The starting design is a nanobody set against a DNA-binding transcriptional regulator of the HxlR family, from Verrucomicrobiota. Every structure and binding outcome here is a computed prediction, with no experiment behind it.

Target: MKRAVGEKEGAKGASGRRSPCPVACSLDLMGDRWTLLVVRDLMMGAERFKEITASPEGIPTNILSDRLGRLLESGVVVQVAAADGSRHPAYRLTEKGRELIPVLGAMRDWGLKWEEGTRVMAGREG

Starting nanobody: QVQLQESGGGLVQPGGSLRLSCAASGTTLGESFFGWYRQAPGKERELVASINGPDHIDYAESVEGRFTISRDNVKNTLYLQMNSLKPEDTAMYYCRDFFNDSWGQGTQVTVSS

Predicted complex (target, then binder):
């Protein structure tokens, strides 16, 4: 009668991920309440750790450190540190990271339409 | 709907200058992330300069010091000033609004004697 709903093919084990769905794979990187806000802040001109912690959502420093590490490892963000070690690191979106900007735009449009009380804030997206 | 119209391309000798313009409608330059891309024959499209809300500007290493991105929020127009042009800068140049994932039709820049 029915076949195990288990496996079709793609025995998902092919990648070590929970599934090959690109939405699911993207969420494995950015599916928390903080990661896309870090991308938003970099998009809007923040470049230093302290600037990102100043955003109104109040990201805790340990979480920000962890999320920047994941973004660096995945190639979404690059660290542009001065050659002399006394300079502080700056962070920038890579080409891969800039391709998340349209995703943020879609989320903004959806939020403006469906989430009451939201608005576009000058210089920063809430 | 967003519309982006580039202009200002042309034929120029090495060492010359051009200023590209991108007139935008349906979007606001001061509130979005914009950039200039180029695509040379046989190559992939590449970002050469970008600008965002509080004037955070980035340049590709190959154009830094020679190109300047800017905008006029009153005219809602993005600019790319290109100085000290080299044959390697020959390409179709496009402007892009990242938030709306929109592109212009492009303007050709050709640097040759």
């Amino acid at each position: 009668m029915k076949r195990a709903v288990g496996e079709k093919e793609g025995a998902k084990g092919a990648s070590g991920r929970r599934s090959p769905c690109p939405v699911a794979c993207s969420l494995d990187l950015m599916g928390d309440r903080w990661t896309l806000l870090v991308v938003r802040d970099l998009m809007m001109g923040a470049e230093r750790f302290k600037e990102i912690t100043a955003s109104p959502e109040g990201i805790p420093t340990n979480i920000l450190s962890d999320r920047l590490g994941r973004l660096l490892e995945s190639g979404v963000v690059v660290q542009v540190a001065a050659a002399d070690g006394s300079r502080h690191p700056a962070y920038r979106l890579t080409e891969k990271g800039r391709e998340l900007i349209p995703v943020l735009g879609a989320m903004r449009d959806w939020g403006l339409k469906w989430e009451e009380g939201t608005r576009v804030m000058a210089g920063r997206e809430g | 709907q967003v519309q982006l119209q580039e202009s200002g391309g042309g034929l120029v000798q090495p060492g010359g200058s051009l200023r590209l313009s991108c007139a935008a409608s349906g979007t606001t330059l001061g509130e979005s992330f914009f950039g200039w891309y180029r695509q040379a024959p046989g190559k992939e499209r590449e970002l050469v300069a970008s600008i965002n809300g509080p004037d955070h500007i980035d340049y590709a290493e190959s154009v830094e010091g020679r190109f300047t991105i800017s905008r006029d929020n009153v005219k809602n127009t993005l600019y790319l000033q290109m100085n000290s042009l080299k044959p390697e800068d020959t390409a179709m140049y496009y402007c892009r609004d990242f938030f709306n994932d929109s592109w212009g039709q492009g303007t050709q820049v050709t640097v040759s004697s």

Residues are numbered sequentially along each chain, without an antibody numbering scheme.

The binder's F33, F98 and F99 gather around the target's I101, on a helical surface that includes M43, R98, L104 and G105. Nearby, binder R96 forms a salt bridge with target E99, binder D101 rests on target P102, and framework residue L47 leans on target R98. In CDR2, N52 hydrogen-bonds to the backbone of target M43, P54 lies against target M44, and H56 and D58 engage target R92. Each mutant is built on the running best and compared with it.

## Mutant 1: CDR3

Do R96I and F99W improve predicted binding? No, they are a large regression. Binder R96 paired with target E99, and binder F99 covered the hydrophobic patch around target I101. The mutant cannot be placed reliably. Isoleucine cannot make the salt bridge and tryptophan may be too bulky, so either could be responsible.

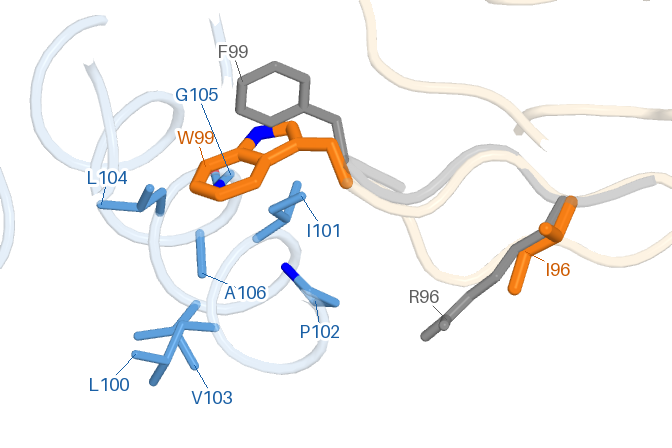
F99W and R96I overlaid on the earlier pose near target I101, L104 and G105, with old side chains gray, new ones orange and target residues blue. Only one of the repeated predictions is pictured each time, with dashes for its possible hydrogen bonds; the text goes by what most predictions agree on, which may be fewer bonds.

## Mutant 2: CDR1 and CDR2

Is the binder expected to bind better with F33G and D58L? No, worse. Glycine removes the ring that lay against target M43, R98 and I101, while leucine removes the charge that paired with target R92. No dependable pose emerges, and both losses plausibly matter.

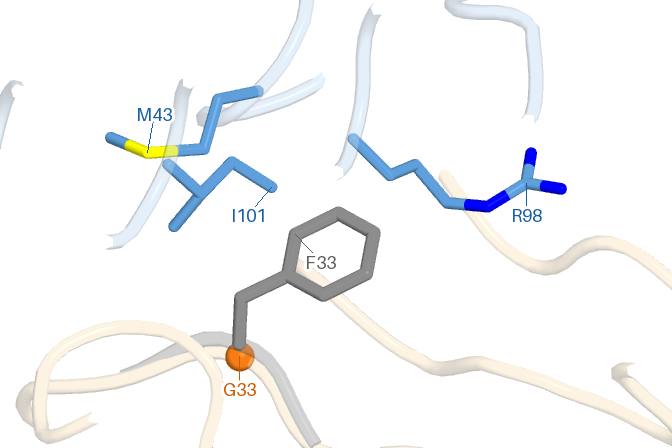
F33G overlaid on the earlier pose beside target M43, R98 and I101.

## Mutant 3: Position 56

Does H56R push predicted affinity up or down? Up. Histidine touched target G45 and R92, hydrogen-bonding to the latter. Arginine gives up that bond but keeps the packing, hydrogen-bonds to the target backbone at G45 and A46, and forms a salt bridge with target E47. These gains apparently outweigh having a positive charge near R92. This becomes the running best.

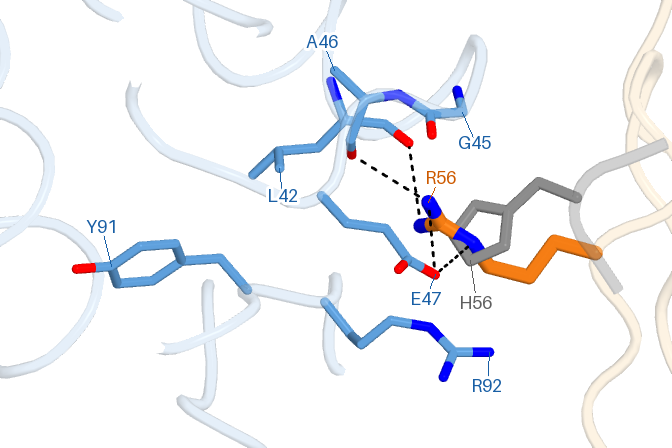
H56R among target G45, A46, E47 and R92.

## Mutant 4: Positions 99 and 101

Is F99L with D101N a predicted upgrade or downgrade? An upgrade, and both swaps carry forward. Leucine covers target M43, I101, L104 and G105 as phenylalanine did, though it misses R108, which the ring had come to touch. Asparagine stays on target P102. The contacts offer no clear explanation, though a better aliphatic fit or the removal of a negative charge could help.

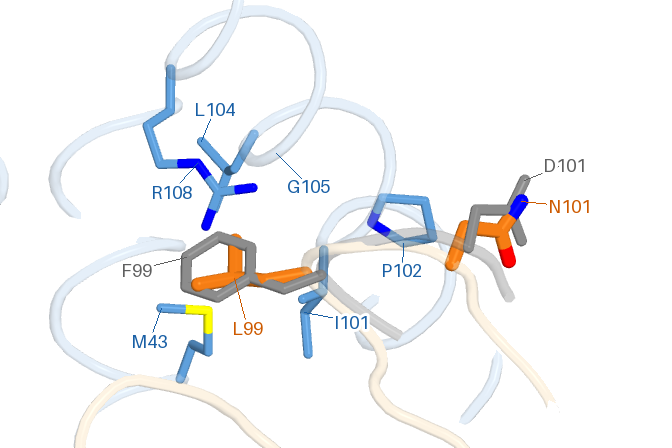
F99L and D101N near target M43, I101, P102 and L104.

## Mutant 5: The same CDR3 pair

Do L99Y and N101I represent an improvement in modelled binding? No, a steep regression, with no trustworthy pose. Tyrosine brings a hydroxyl to the greasy patch that leucine covered, and isoleucine replaces a polar side chain beside target P102. Either might be a poor fit.

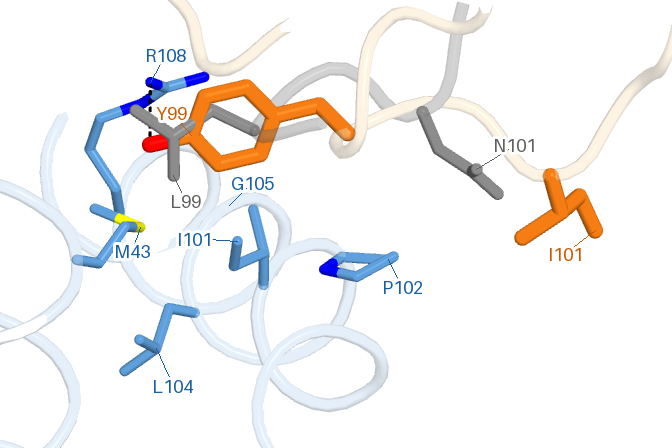
L99Y and N101I near target I101, P102, L104 and G105.

## Mutant 6: Positions 53 and 98

Is binding predicted to be better with G53Q and F98I? No, much worse. Glutamine, like glycine, only grazes the target around M43 and M44. Isoleucine keeps target I101 and picks up P102, but leaves R98. Binder F33 also slips from target R98 toward M44, and binder L99 leaves M43, suggesting that the whole hydrophobic cluster is disturbed.

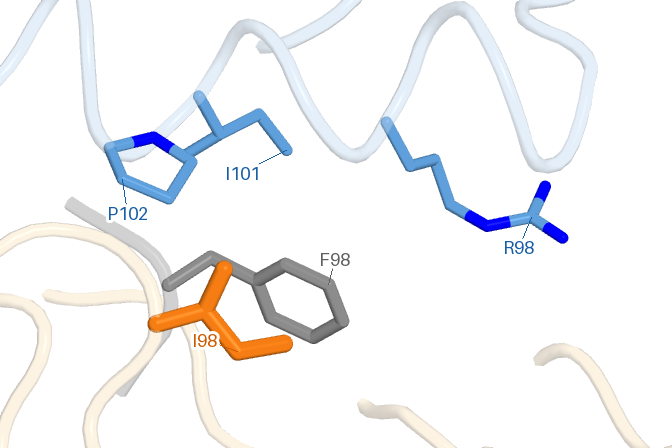
F98I beside target R98, I101 and P102.

## Mutant 7: Positions 53 and 96

Which way do G53Y and R96N move computed affinity? Sharply down. Tyrosine packs against and hydrogen-bonds to target R124, but asparagine has no lasting contact in place of the salt bridge to target E99. The binder shifts, and despite some new contacts, its L99 loses target M43 and I101. The gains seem a poor trade for that central packing.

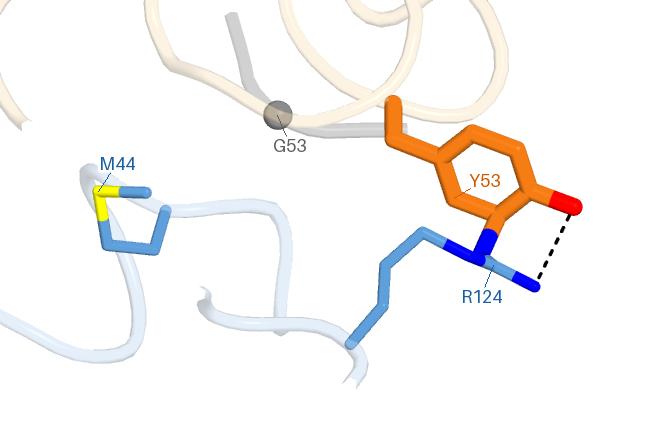
G53Y with target M44 and R124.

## Mutant 8: CDR2 and CDR3

Are N52S, R96V, F98I and L99W an upgrade or a downgrade in the prediction? A major downgrade, without a reliable pose. The original residues supplied a hydrogen bond to target M43, the bridge to target E99 and much of the packing on target I101. With so much altered, no single swap can be blamed.

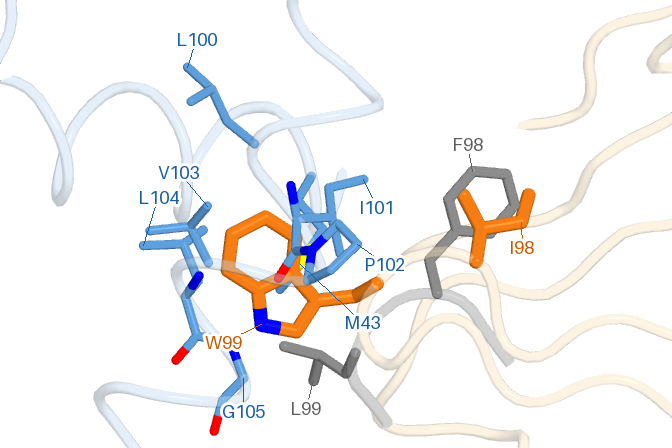
L99W and F98I overlaid on the earlier pose near target M43, I101 and L104.

## Mutant 9: Across two loops

Do L29V, F33Y, P54K and D58E improve expected binding? Yes, and all four enter the running best. Position 29 has no steady contact either way, tyrosine keeps the phenylalanine's partners, and lysine lies on target G45, where proline had settled. The longer glutamate bridges to target R98 as well as R92. That is a plausible source of the gain, though it is not tested alone.

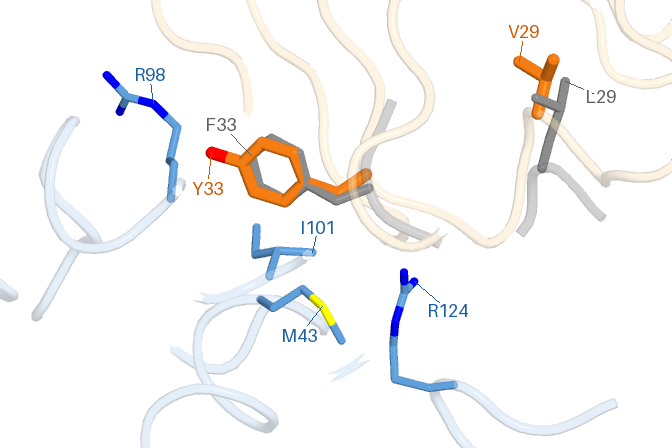
F33Y and L29V with target M43, R98, I101 and R124.

## Mutant 10: Position 33

Is the binder predicted to bind better with Y33I? No, worse. Tyrosine spanned target M43, R98 and I101, whereas isoleucine reaches only M43. Binder F98 also loses target R98, and binder L99 loses L104 and G105. A broad ring here appears to support its neighbours' packing too.

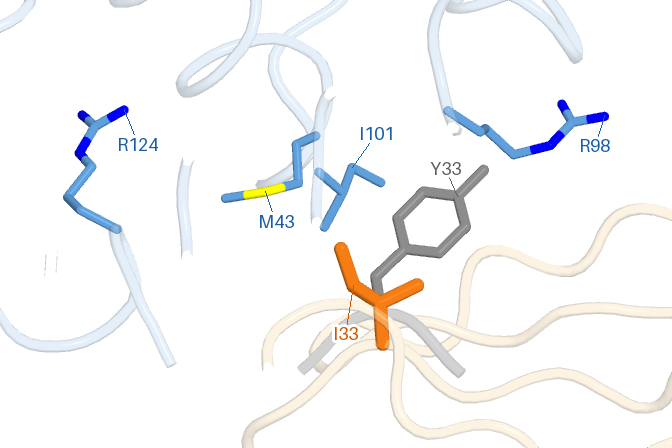
Y33I near target M43, R98 and I101.

## Mutant 11: All three loops

Do S32N, N52S, G53S and N101P send predicted affinity up or down? Far down. The new residues at 32, 52 and 53 at most brush the target, and proline stays on target P102. The larger changes lie elsewhere: the pose moves, binder R96 loses target E99, binder L47 loses target R98, and binder L99 loses M43. Altered loop shapes may be the cause.

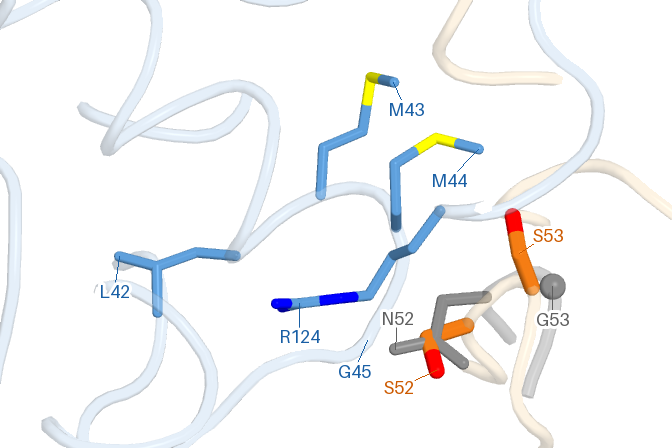
G53S and N52S beside target L42, M43, M44 and G45.

## Mutant 12: CDR1

For modelled binding, is S32T with Y33F an upgrade or a downgrade? An upgrade, and both swaps are kept. Threonine grazes target M43 where serine grazed R124, and phenylalanine retains tyrosine's contacts. Binder K54 gains a backbone-to-backbone hydrogen bond with target M44, while binder R56 loses its bond to G45. A subtle reseating of CDR2 may explain the gain.

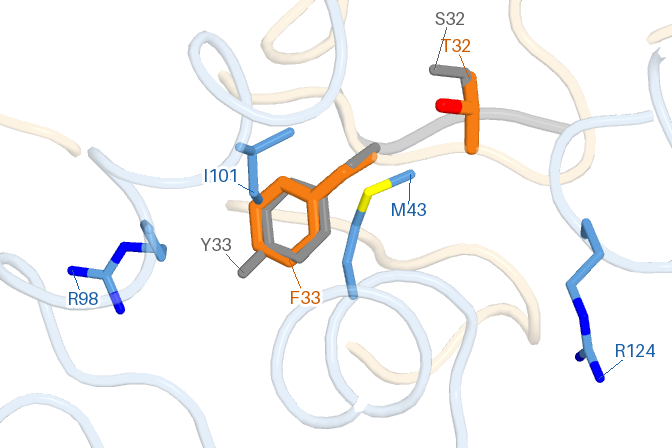
Y33F and S32T near target M43, R98, I101 and R124.

## Mutant 13: Positions 31, 54, 56 and 98

Are E31L, K54A, R56Y and F98L a predicted improvement? No, a large regression. Position 31 loses its faint contacts, while leucine at 98 keeps the phenylalanine's partners. Tyrosine hydrogen-bonds to target R92 but cannot form arginine's salt bridge with E47. Binder N52 regains its bond to target M43, yet the backbone bonds from binder positions 53 and 54 to M43 and M44 vanish. A loosened CDR2 is a likely contributor.

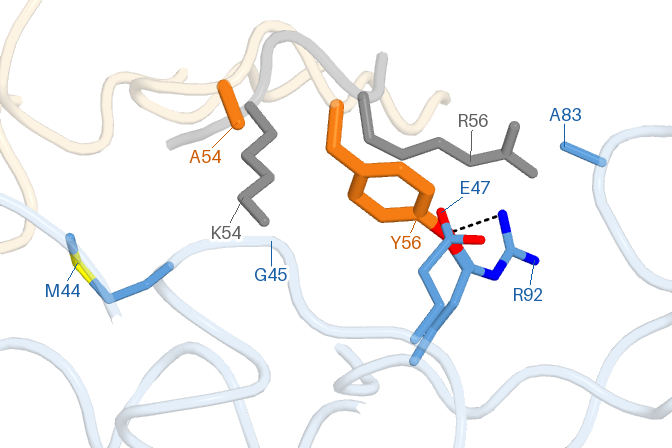
R56Y and K54A with target M44, G45, E47 and R92.

## Mutant 14: Positions 33 and 57

Do F33Y and I57A make for better computed binding? No, about the same, so the running best stands. Either ring covers target M43, R98 and I101, and position 57 makes no steady contact before or after. The hydroxyl seems to matter little, hinting that S32T contributed to the earlier gain.

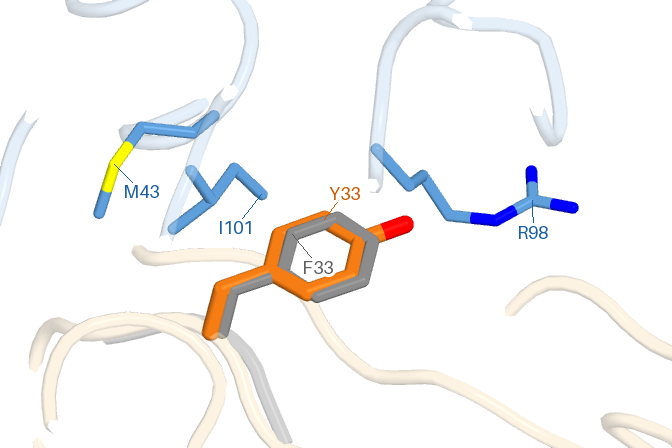
F33Y against target M43, R98 and I101.

## Mutant 15: Positions 31, 33, 52 and 101

Would you expect E31W, F33M, N52D and N101M to raise or lower affinity? The prediction falls steeply, and no convincing pose remains. Binder E31 and N52 only brushed the target, and binder N101 rested on P102. Losing the ring at 33 fits the earlier setbacks there, but the other swaps may contribute.

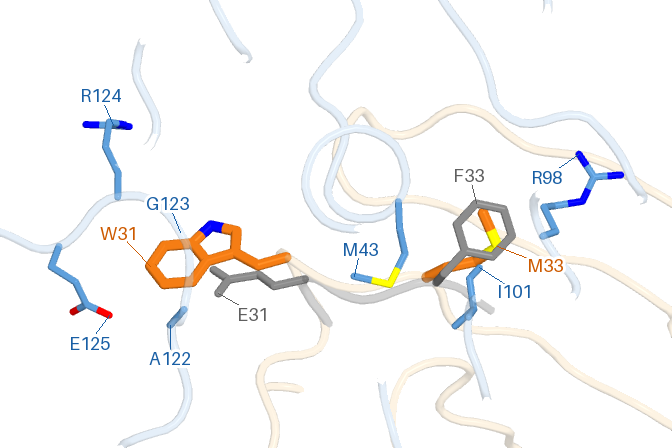
E31W and F33M near target M43, R98, I101 and R124.

## Mutant 16: Positions 52, 53, 96 and 99

Is the combination of N52F, G53Y, R96D and L99E a predicted upgrade or downgrade? A severe downgrade, with no dependable placement. Aspartate would face target E99 with a like charge, and glutamate would put a charge on the hydrophobic patch. The new rings may also crowd the loop where binder G53 bonded to target M43.

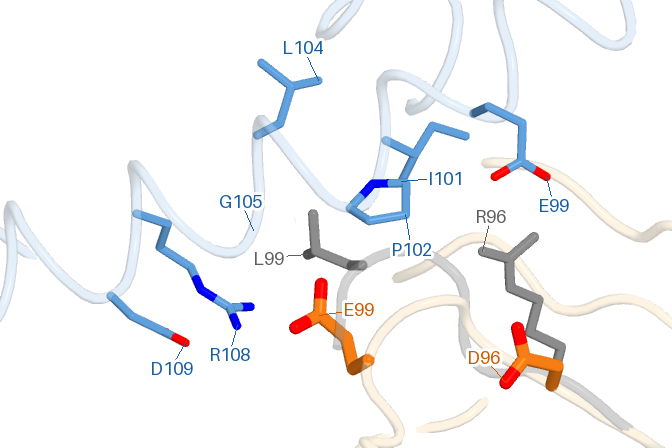
L99E and R96D overlaid on the earlier pose near target E99, I101 and L104.

## Mutant 17: Positions 31 and 54

Do E31T and K54L improve modelled binding? No, they are a regression. Threonine, like glutamate, only skims target M44 and the tail around R124. Leucine stays on target G45, but the backbone bonds from binder positions 53 and 54 to target M43 and M44 disappear. Binder R56 gains a hydrogen bond to target G45 and a salt bridge to target E51, apparently too little to compensate.

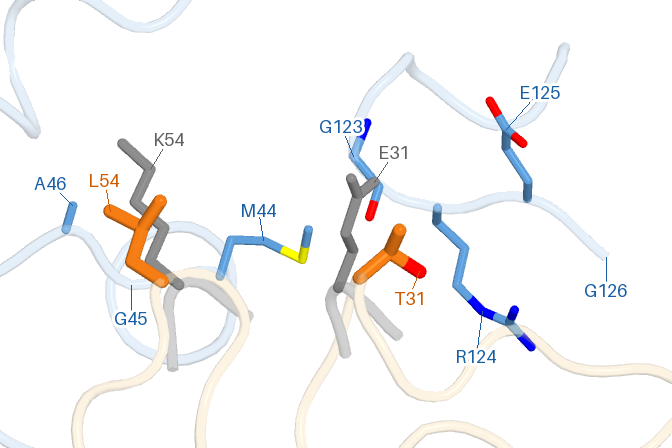
E31T and K54L near target M44, G45, R124 and E125.

## What the target wants

The best design overall is mutant 12, predicted to bind far better than the start, with a confidently modelled interface. It carries L29V, S32T, P54K, H56R, D58E, F99L and D101N.

Final nanobody: QVQLQESGGGLVQPGGSLRLSCAASGTTVGETFFGWYRQAPGKERELVASINGKDRIEYAESVEGRFTISRDNVKNTLYLQMNSLKPEDTAMYYCRDFLNNSWGQGTQVTVSS

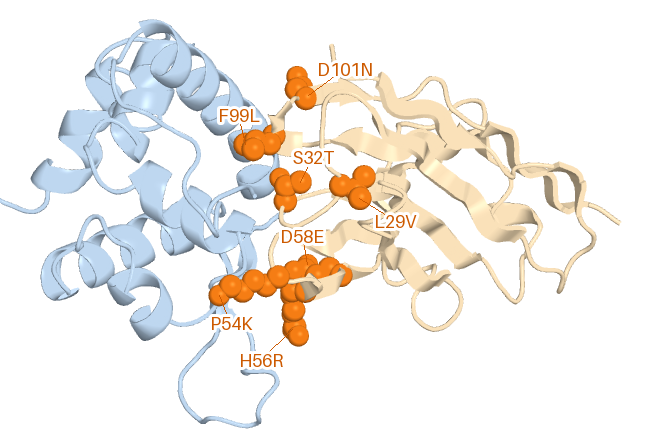
The final complex, with the target pale blue, the binder pale orange and side chains that differ from the start as orange spheres.

The predictions favor a hydrophobic core around the target's M43, I101 and L104. The binder supplies it with an aromatic ring at 33, phenylalanine at 98 and leucine at 99. At the edge, binder N100 hydrogen-bonds to target R108, and binder N101 rests on P102.

Around that core they favor complementary charges: binder R96 for target E99, binder R56 for target E47, and binder E58 for target R92. Binder G53 and K54 pair their backbones with target M43 and M44.

The predictions argue against removing the ring at binder position 33. They also discourage replacing the binder's N52, G53, R96 or F98, or putting tryptophan, tyrosine or glutamate at 99, although those swaps were only tried alongside others.